# Substitutions in a minibinder against a gamma-butyrobetaine hydroxylase-like domain

The target was a bacterial protein containing a gamma-butyrobetaine hydroxylase-like N-terminal domain. Its binding site combined strands, loops and part of a helix, and the starting binder, a 93-residue miniprotein, met it mainly through the binder's second and fifth helices. All structures and outcomes described here were predicted by a model, and none was tested experimentally.

Target sequence: MGMSEEPKKKMEESEMTPSDVKQVDESTLGITWPDGHESVYPVKLLREKCPCAHCIDEWTGEKKIKPGMIPDTIRPLKIKAVGLYALQFDWNDGHSTGLYPYELLRRLCQCGECKTQNAA

Starting binder sequence: SEYAAELRRAGVSERGRSMFEALAVFAENQPMPPERARRRDRRMDEMAREFARFVRERRPSEAEQREFLRRKYREMMRELGMPRSGENFLRYL

A model of the two together, with the target as the first chain:
């Protein structure tokens, strides 16, 4: 368990560029945020939450990805930063249109504290 | 990207260039017919020049730059019939 004593940076608007982004292993992405918080994501979760127009119905907002559609073998082939604002993933299922703003990634953090805060 | 050098020459900060680049990548990822894609590309080129001019002439704050880009992108969305998902993305900008 890591202990962070750094002051929490305000996360207003889009100033949320991570200090580190790494694959923890082939199925897990890690992000360290400017406020010192650390997020760990199953890559399958990220693929299931892809915000692009192919994955979200543009008119209703309904997710086009249903439970079970994304296999456990899903993996990113390439992850690249887009400026200071987002990550773009190329997935091994051929999907490459997902652009994830850092604010979205921060909201998707799976730790208990963040899930309690973001569920409200 | 091809916009970064032009924007840098106009004096746009790294943060401003990053805002534009994120919009450009997002726009490129939107599904559309080839003829609409060509119009989108031309409009993005124009938007880069308008943004560069805005920054050079008005010396706007980061917040003003953000609102400028949101407004211009919305205009393009309306002109080209682009998906509503752009509104959600603009919120994260």
């Amino acid at each position: 368990m890591g202990m962070s004593e750094e002051p929490k940076k305000k996360m207003e608007e889009s100033e949320m560029t991570p200090s580190d982004v790494k694959q923890v292993d082939e199925s897990t992405l890690g992000i360290t945020w400017p406020d010192g918080h650390e997020s760990v994501y199953p890559v399958k979760l990220l693929r299931e939450k892809c915000p692009c127009a192919h994955c979200i119905d543009e008119w209703t907002g309904e997710k086009k990805i249903k439970p079970g559609m994304i296999p456990d073998t899903i993996r990113p082939l390439k992850i690249k930063a887009v400026g200071l604002y987002a990550l773009q993933f190329d997935w091994n299922d051929g999907h490459s249109t997902g652009l994830y703003p850092y604010e979205l990634l921060r909201r998707l953090c799976q730790c208990g504290e963040c899930k309690t805060q973001n569920a409200a | 990207s091809e916009y970064a050098a032009e924007l840098r020459r106009a004096g746009v900060s790294e943060r401003g260039r990053s805002m534009f680049e994120a919009l450009a990548v997002f726009a490129e990822n939107q599904p559309m017919p080839p003829e609409r894609a060509r119009r989108r590309d031309r409009r993005m080129d124009e938007m880069a020049r308008e943004f560069a001019r805005f920054v050079r002439e008005r010396r706007p704050s980061e917040a003003e730059q953000r609102e400028f880009l949101r407004r211009k992108y919305r205009e393009m969305m309306r002109e080209l019939g682009m998906p509503r998902s752009g509104e959600n993305f603009l919120r994260y900008l």

Every substitution was made in the binder, on the best design so far.

## 1. Arginine 91 to histidine

Arg91, in the fifth helix, only grazed target Glu103. With the starting design as the baseline, histidine left predicted affinity about level, and it was not kept. His91 had no lasting contact with the target, while binder Ser85 gained a hydrogen bond to target Glu58. Little contact had apparently been there to lose.

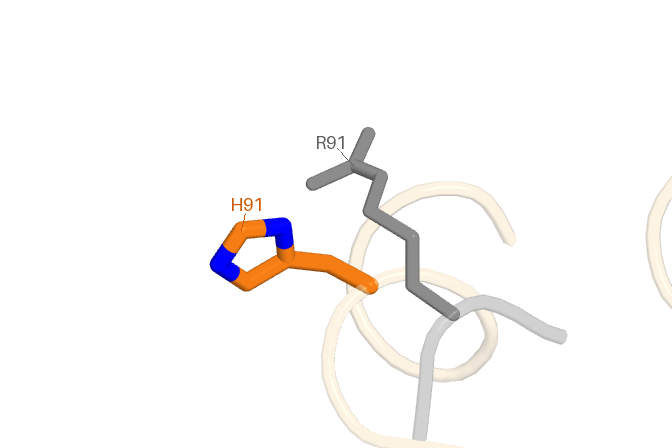
Arginine 91 to histidine, with the old side chain in gray and the new one in orange; target residues, blue in these close-ups, lie too far away to appear here. Each close-up shows one of several predicted models, with close polar atoms joined by dashes; only those that persist from model to model count as bonds in the text.

## 2. Glutamate 14 to valine and arginine 84 to histidine

Glu14, in the second helix, rested on target Leu84, and Arg84, in the fifth, on target Trp59. With both substitutions applied, binding was expected to remain much the same, and neither was retained. Each new residue kept its predecessor's partner, and the bond from binder Ser85 to target Glu58 appeared again. These contacts may have depended more on packing than on charge.

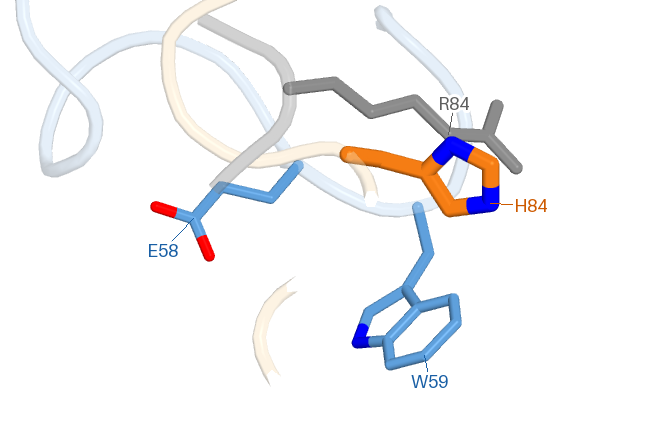
Arginine 84 to histidine, beside target Glu58 and Trp59.

## 3. Valine 25 to histidine and serine 85 to valine

Val25, in the second helix, sat against target Val82 and Leu99, while Ser85, in the fifth, brushed target Ala53. The variant was predicted to lose affinity and was discarded. It could not be placed reliably on the target. A larger, polar ring may have suited the hydrophobic strand surface poorly, but the effect of Val85 could not be separated.

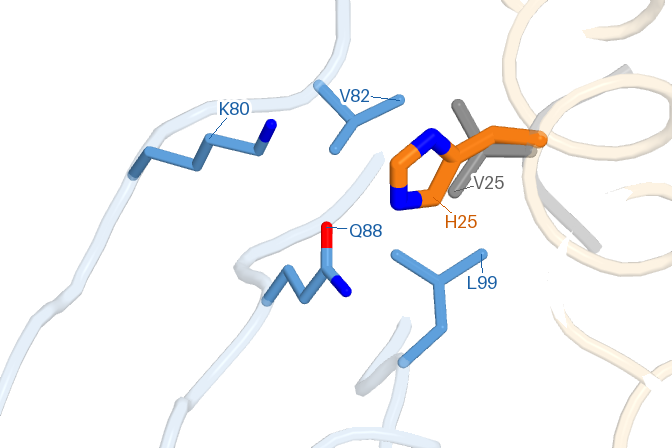
Valine 25 to histidine, among target Lys80, Val82, Gln88 and Leu99.

## 4. Alanine 22 to lysine and phenylalanine 89 to glutamine

Ala22, in the second helix, lay at the edge of contact with target Val82, Tyr85 and Leu99. Phe89, in the fifth, covered target Leu99 and Pro101. The pair seemed to hurt predicted binding and was dropped. No dependable bound arrangement emerged. Both substitutions brought polar groups to a largely nonpolar surface, so either could have been responsible.

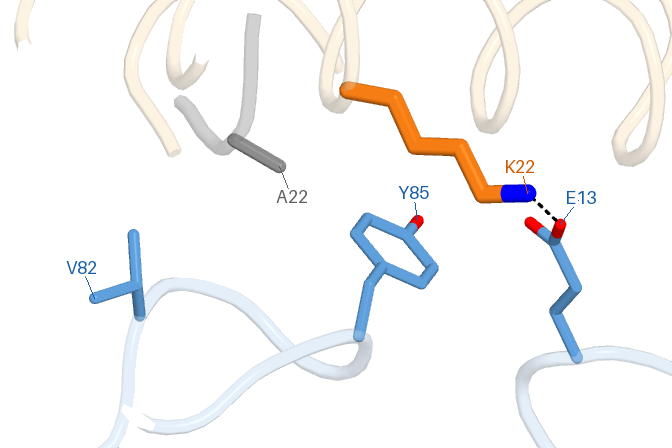
Alanine 22 to lysine, near target Glu13, Val82 and Tyr85.

## 5. Proline 31 to glutamine

Pro31, in a loop after the second helix, leaned on target His54. Relative to the best design so far, glutamine was computed to be roughly neutral for binding, and proline stayed. Gln31 still met His54, and binder Pro83 gained contact with target Trp59. The rigid proline ring seemed dispensable in this setting.

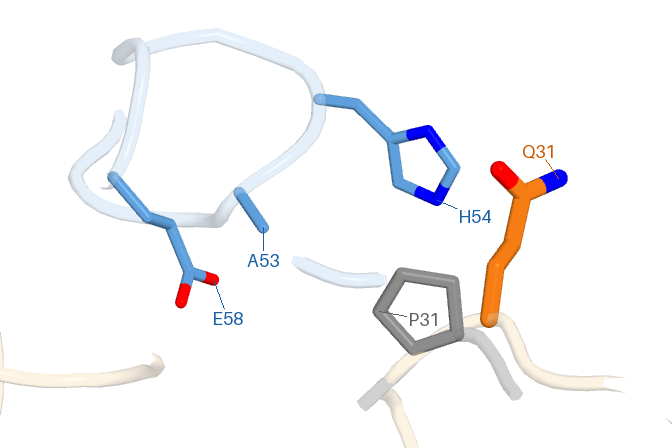
Proline 31 to glutamine, with target Ala53, His54 and Glu58.

## 6. Methionine 19 to phenylalanine

Met19, in the second helix, lay against target Tyr85. Measured against the starting design in the model, phenylalanine raised predicted affinity, and this became the best design so far. Phe19 kept the same partner, probably offering the tyrosine a flatter, less flexible surface. Elsewhere, binder Arg70 formed a salt bridge with target Glu13, binder Pro83 met target Trp59, and binder Ser85 hydrogen-bonded to target Glu58.

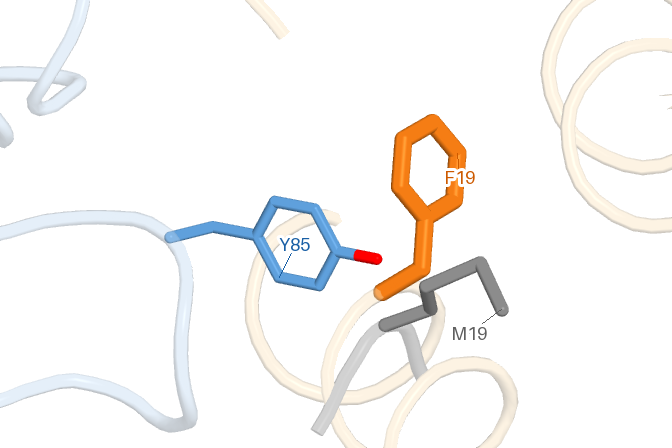
Methionine 19 to phenylalanine, next to target Tyr85.

## 7. Proline 31 to glutamine and arginine 84 to isoleucine

Pro31 now touched target Ala53 and His54, while Arg84 lay on target Trp59 and hydrogen-bonded to its backbone. With both replaced, binding was expected to weaken sharply, and the pair was rejected. The model found no convincing placement for the binder. Suspicion fell on Ile84, which, unlike arginine or histidine, had no side-chain hydrogen-bond donor. However, Gln31 had been tolerated only before Phe19 was introduced, so it could not be cleared.

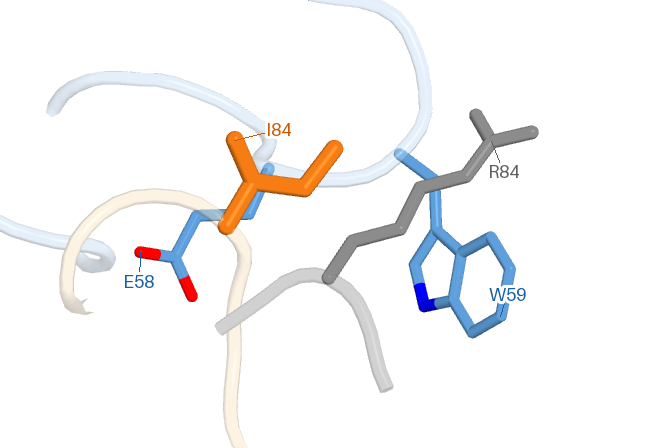
Arginine 84 to isoleucine, drawn on the earlier design's pose with target Glu58 and Trp59.

## 8. Arginine 91 to glutamine

Arg91 still made only glancing contact with target Glu103. The glutamine variant was predicted to lose a great deal of affinity, so arginine remained. Its position on the target was uncertain. The contacts did not explain so large a loss, particularly as histidine had been tolerated here in the starting design.

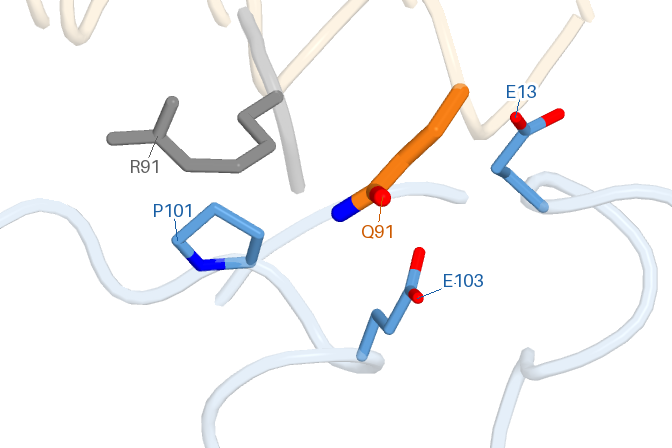
Arginine 91 to glutamine, drawn on the earlier design's pose with target Glu13, Pro101 and Glu103.

## 9. Asparagine 29 to leucine and serine 85 to histidine

Asn29, in the second helix, touched target Thr97, and Ser85 hydrogen-bonded to target Glu58. The two substitutions seemed to help predicted binding, and both were carried forward. Leu29 reached target Gln88 as well as Thr97, and His85 lay against Glu58. Binder Gln30 gained hydrogen bonds to the backbone of target Ala53 and Thr97, and binder Asn88 met target Ile56, although binder Pro31 left Ala53. The larger side chains plausibly filled the interface better, but neither could be credited alone.

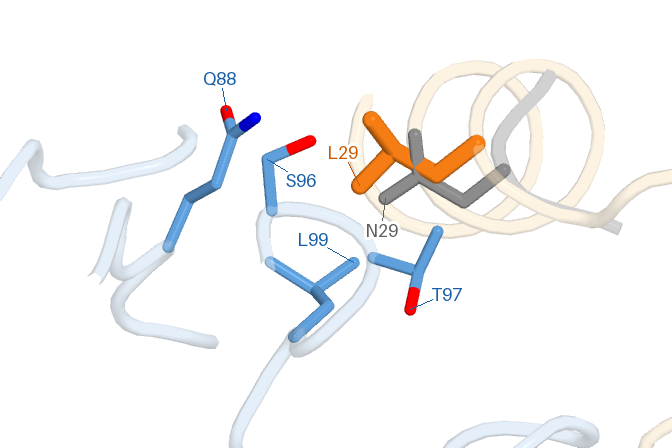
Asparagine 29 to leucine, with target Gln88, Ser96, Thr97 and Leu99.

## 10. Tyrosine 73 to phenylalanine and asparagine 88 to valine

Tyr73, in the fourth helix, had no persistent target contact, while Asn88, in the fifth, rested on target Ile56. The pair was computed to be beneficial for binding and joined the best design so far.

Neither new residue held a contact with the target. Instead, binder Pro31 regained target Ala53, and binder Arg84 met target Gly61 and formed a backbone hydrogen bond to target Glu58. Binder Arg15 and Gln30 lost hydrogen bonds to target Tyr85 and Thr97, respectively, and binder Pro83 left target Trp59. The benefit may have been indirect, through a shift in how the binder sat.

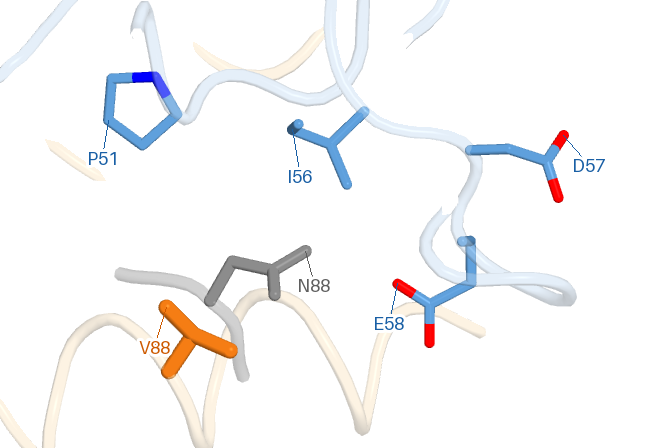
Asparagine 88 to valine, near target Pro51, Ile56, Asp57 and Glu58.

## 11. Methionine 82 to tyrosine

Met82, in the loop before the fifth helix, skimmed target Ala53 and Glu58. With the best design so far as the baseline, tyrosine raised predicted affinity and was kept. Tyr82 settled against both residues, suggesting that its broad ring filled space that methionine had left open. Binder Ser18 gained contact with target Gly83, while binder Arg15 left target Ser14 and binder Arg66 lost a salt bridge to target Glu13.

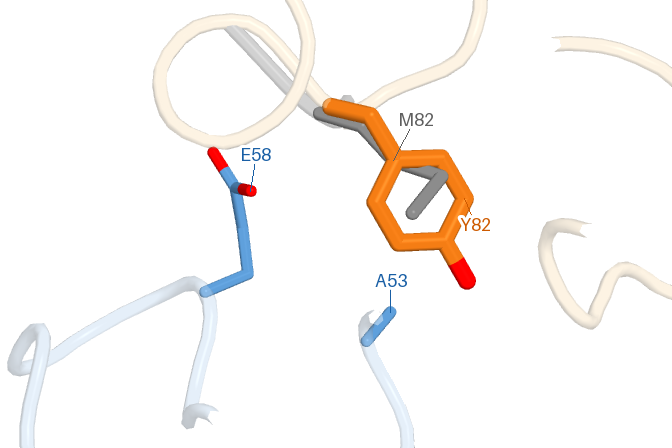
Methionine 82 to tyrosine, beside target Ala53 and Glu58.

## 12. Phenylalanine 26 to lysine

Phe26, in the second helix, lay on target Leu99. With lysine in its place, binding was expected to weaken greatly, and the substitution was rejected. No reliable complex was obtained. A flexible, charged side chain was probably a poor replacement for a ring that covered a leucine.

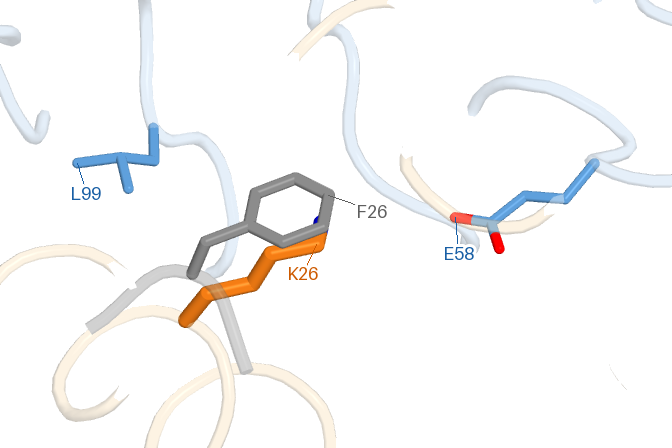
Phenylalanine 26 to lysine, with target Glu58 and Leu99.

## 13. Phenylalanine 19 to tryptophan

Phe19 rested against target Tyr85. The tryptophan variant was predicted to lose affinity, so phenylalanine stayed. Trp19 kept the contact and added a hydrogen bond to Tyr85, but binder Arg15 left target Leu84 and binder Tyr92 left target Arg107. The larger ring may have displaced the binder enough to outweigh the new bond.

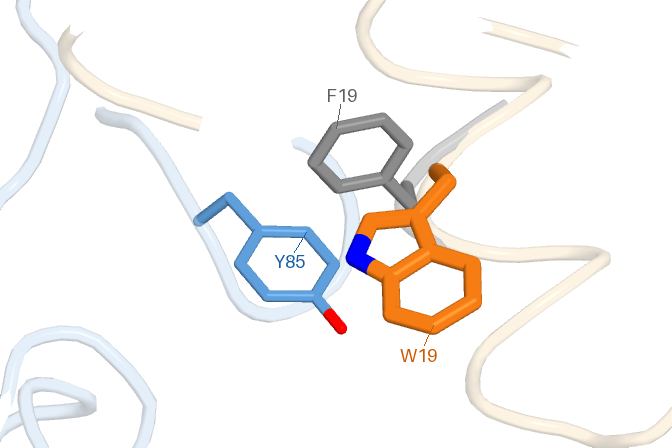
Phenylalanine 19 to tryptophan, next to target Tyr85.

## 14. Arginine 15 to leucine and leucine 93 to valine

Arg15, in the second helix, formed a salt bridge with target Glu15, touched target Leu84 and hydrogen-bonded through its backbone to target Tyr85. Leu93, the binder's last residue, also touched Tyr85. The substitutions seemed to hurt predicted binding and were set aside. Leu15 only brushed target Glu12, Ser14, Leu84 and Tyr85. Val93 kept Tyr85 and added target Pro101, and binder Ala22 also met Tyr85. Losing the arginine's interactions was the likelier cause, although it was not isolated.

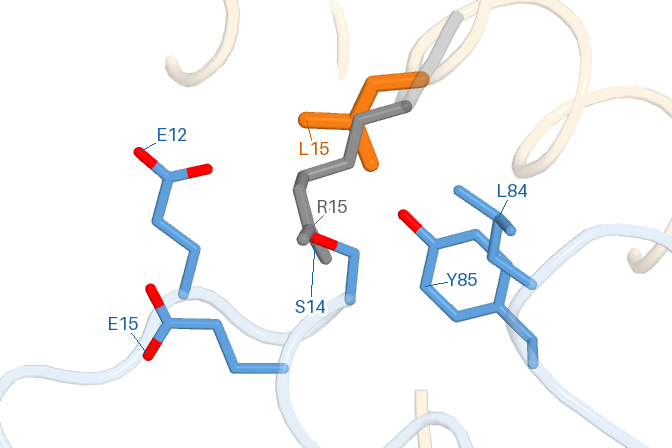
Arginine 15 to leucine, among target Glu12, Ser14, Glu15, Leu84 and Tyr85.

## 15. Glutamate 14 to glycine

Glu14 no longer kept any regular contact with the target. Glycine was computed to be about neutral for binding and was not adopted. Gly14 likewise had no stable partner. Binder Arg15 gained a hydrogen bond to target Ser14 and binder Ala22 met target Tyr85, while binder Ser18 left target Gly83. As with valine earlier, the side chain here appeared to matter little.

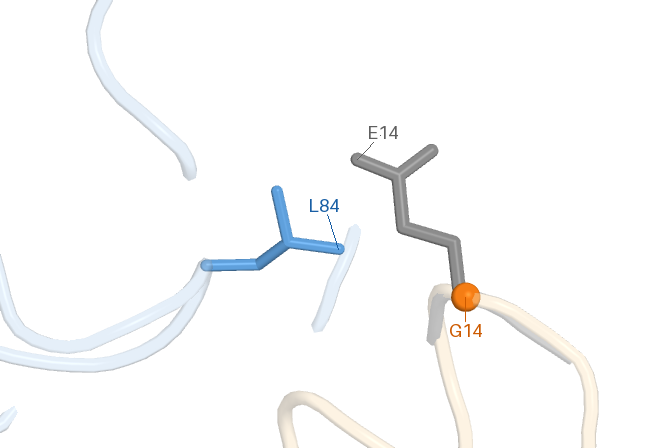
Glutamate 14 to glycine, near target Leu84.

## 16. Phenylalanine 26 to tryptophan

Phe26 again started from its contact with target Leu99. Compared with the best design so far, tryptophan lowered predicted affinity steeply and was discarded. Trp26 still reached Leu99, but binder Pro31 lost target Ala53, and binder Tyr82 lost target Ala53 and Glu58. The extra bulk may have pushed the binder off that loop. Together with the lysine result, this suggested that both size and nonpolar character mattered.

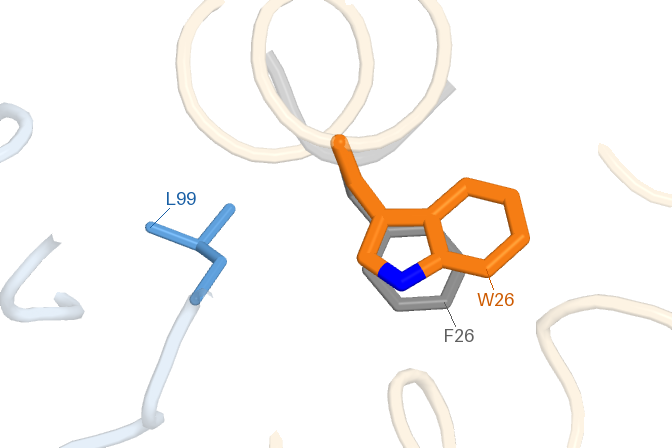
Phenylalanine 26 to tryptophan, beside target Leu99.

## 17. Phenylalanine 89 to tryptophan

Phe89 covered target Leu99 and Pro101. With tryptophan there, binding was expected to weaken, and phenylalanine was retained. Trp89 kept both partners and added target Ala86, and binder Ala22 met target Tyr85. However, binder Arg15, Ser18 and His85 lost their packing against target Leu84, Tyr85 and Ile56, respectively. The bigger ring apparently gained local contact at its neighbors' expense.

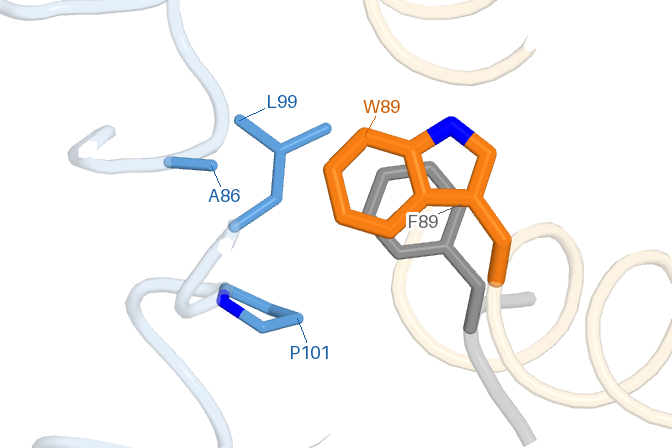
Phenylalanine 89 to tryptophan, with target Ala86, Leu99 and Pro101.

## The resulting binder and the preferences of its target

Design 11 was the best overall, carrying Phe19, Leu29, Phe73, Tyr82, His85 and Val88. It was predicted to bind far better than the starting design, and its interface was modelled with confidence.

Final binder sequence: SEYAAELRRAGVSERGRSFFEALAVFAELQPMPPERARRRDRRMDEMAREFARFVRERRPSEAEQREFLRRKFREMMRELGYPRHGEVFLRYL

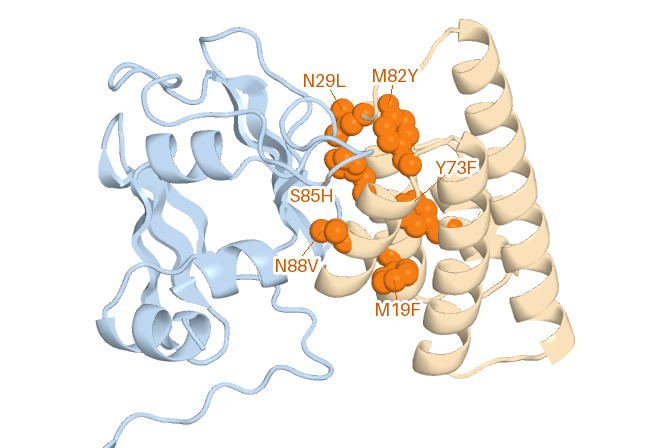
The whole final complex, with the target in pale blue, the binder in pale orange and side chains that differ from the start as orange spheres.

The predictions favored a closely fitted, nonpolar center. Binder Phe19 lay on target Tyr85, Val25 on target Val82 and Leu99, Phe26 on target Leu99, and Phe89 on target Leu99 and Pro101. Binder Leu29 extended this surface to target Gln88 and Thr97. Binder Tyr92, never varied, lay across target Pro101, Glu103, Leu104 and Arg107.

Around that center, the models favored side chains that could both pack and make polar interactions. The target loop from Cys52 to Gly61 was held by binder Gln30, Pro31, Tyr82, Pro83, Arg84 and His85, with the histidine hydrogen-bonding to target Glu58 and to the backbone of target Ala53 and Ile56. Binder Arg15 and Arg66 paired with target Glu15, and binder Ser18 bonded to the backbone of target Leu84. Binder position 14 was permissive.

The predictions argued against tryptophan at binder positions 19, 26 and 89, lysine at 26 and, for unexplained reasons, glutamine at 91. Paired substitutions cast more tentative doubt on polar residues at 22, 25 and 89, and on aliphatic replacements for Arg15 and Arg84. An added contact was not enough for a predicted gain, and in the tryptophan variants at 19 and 89 it came with losses elsewhere in the interface.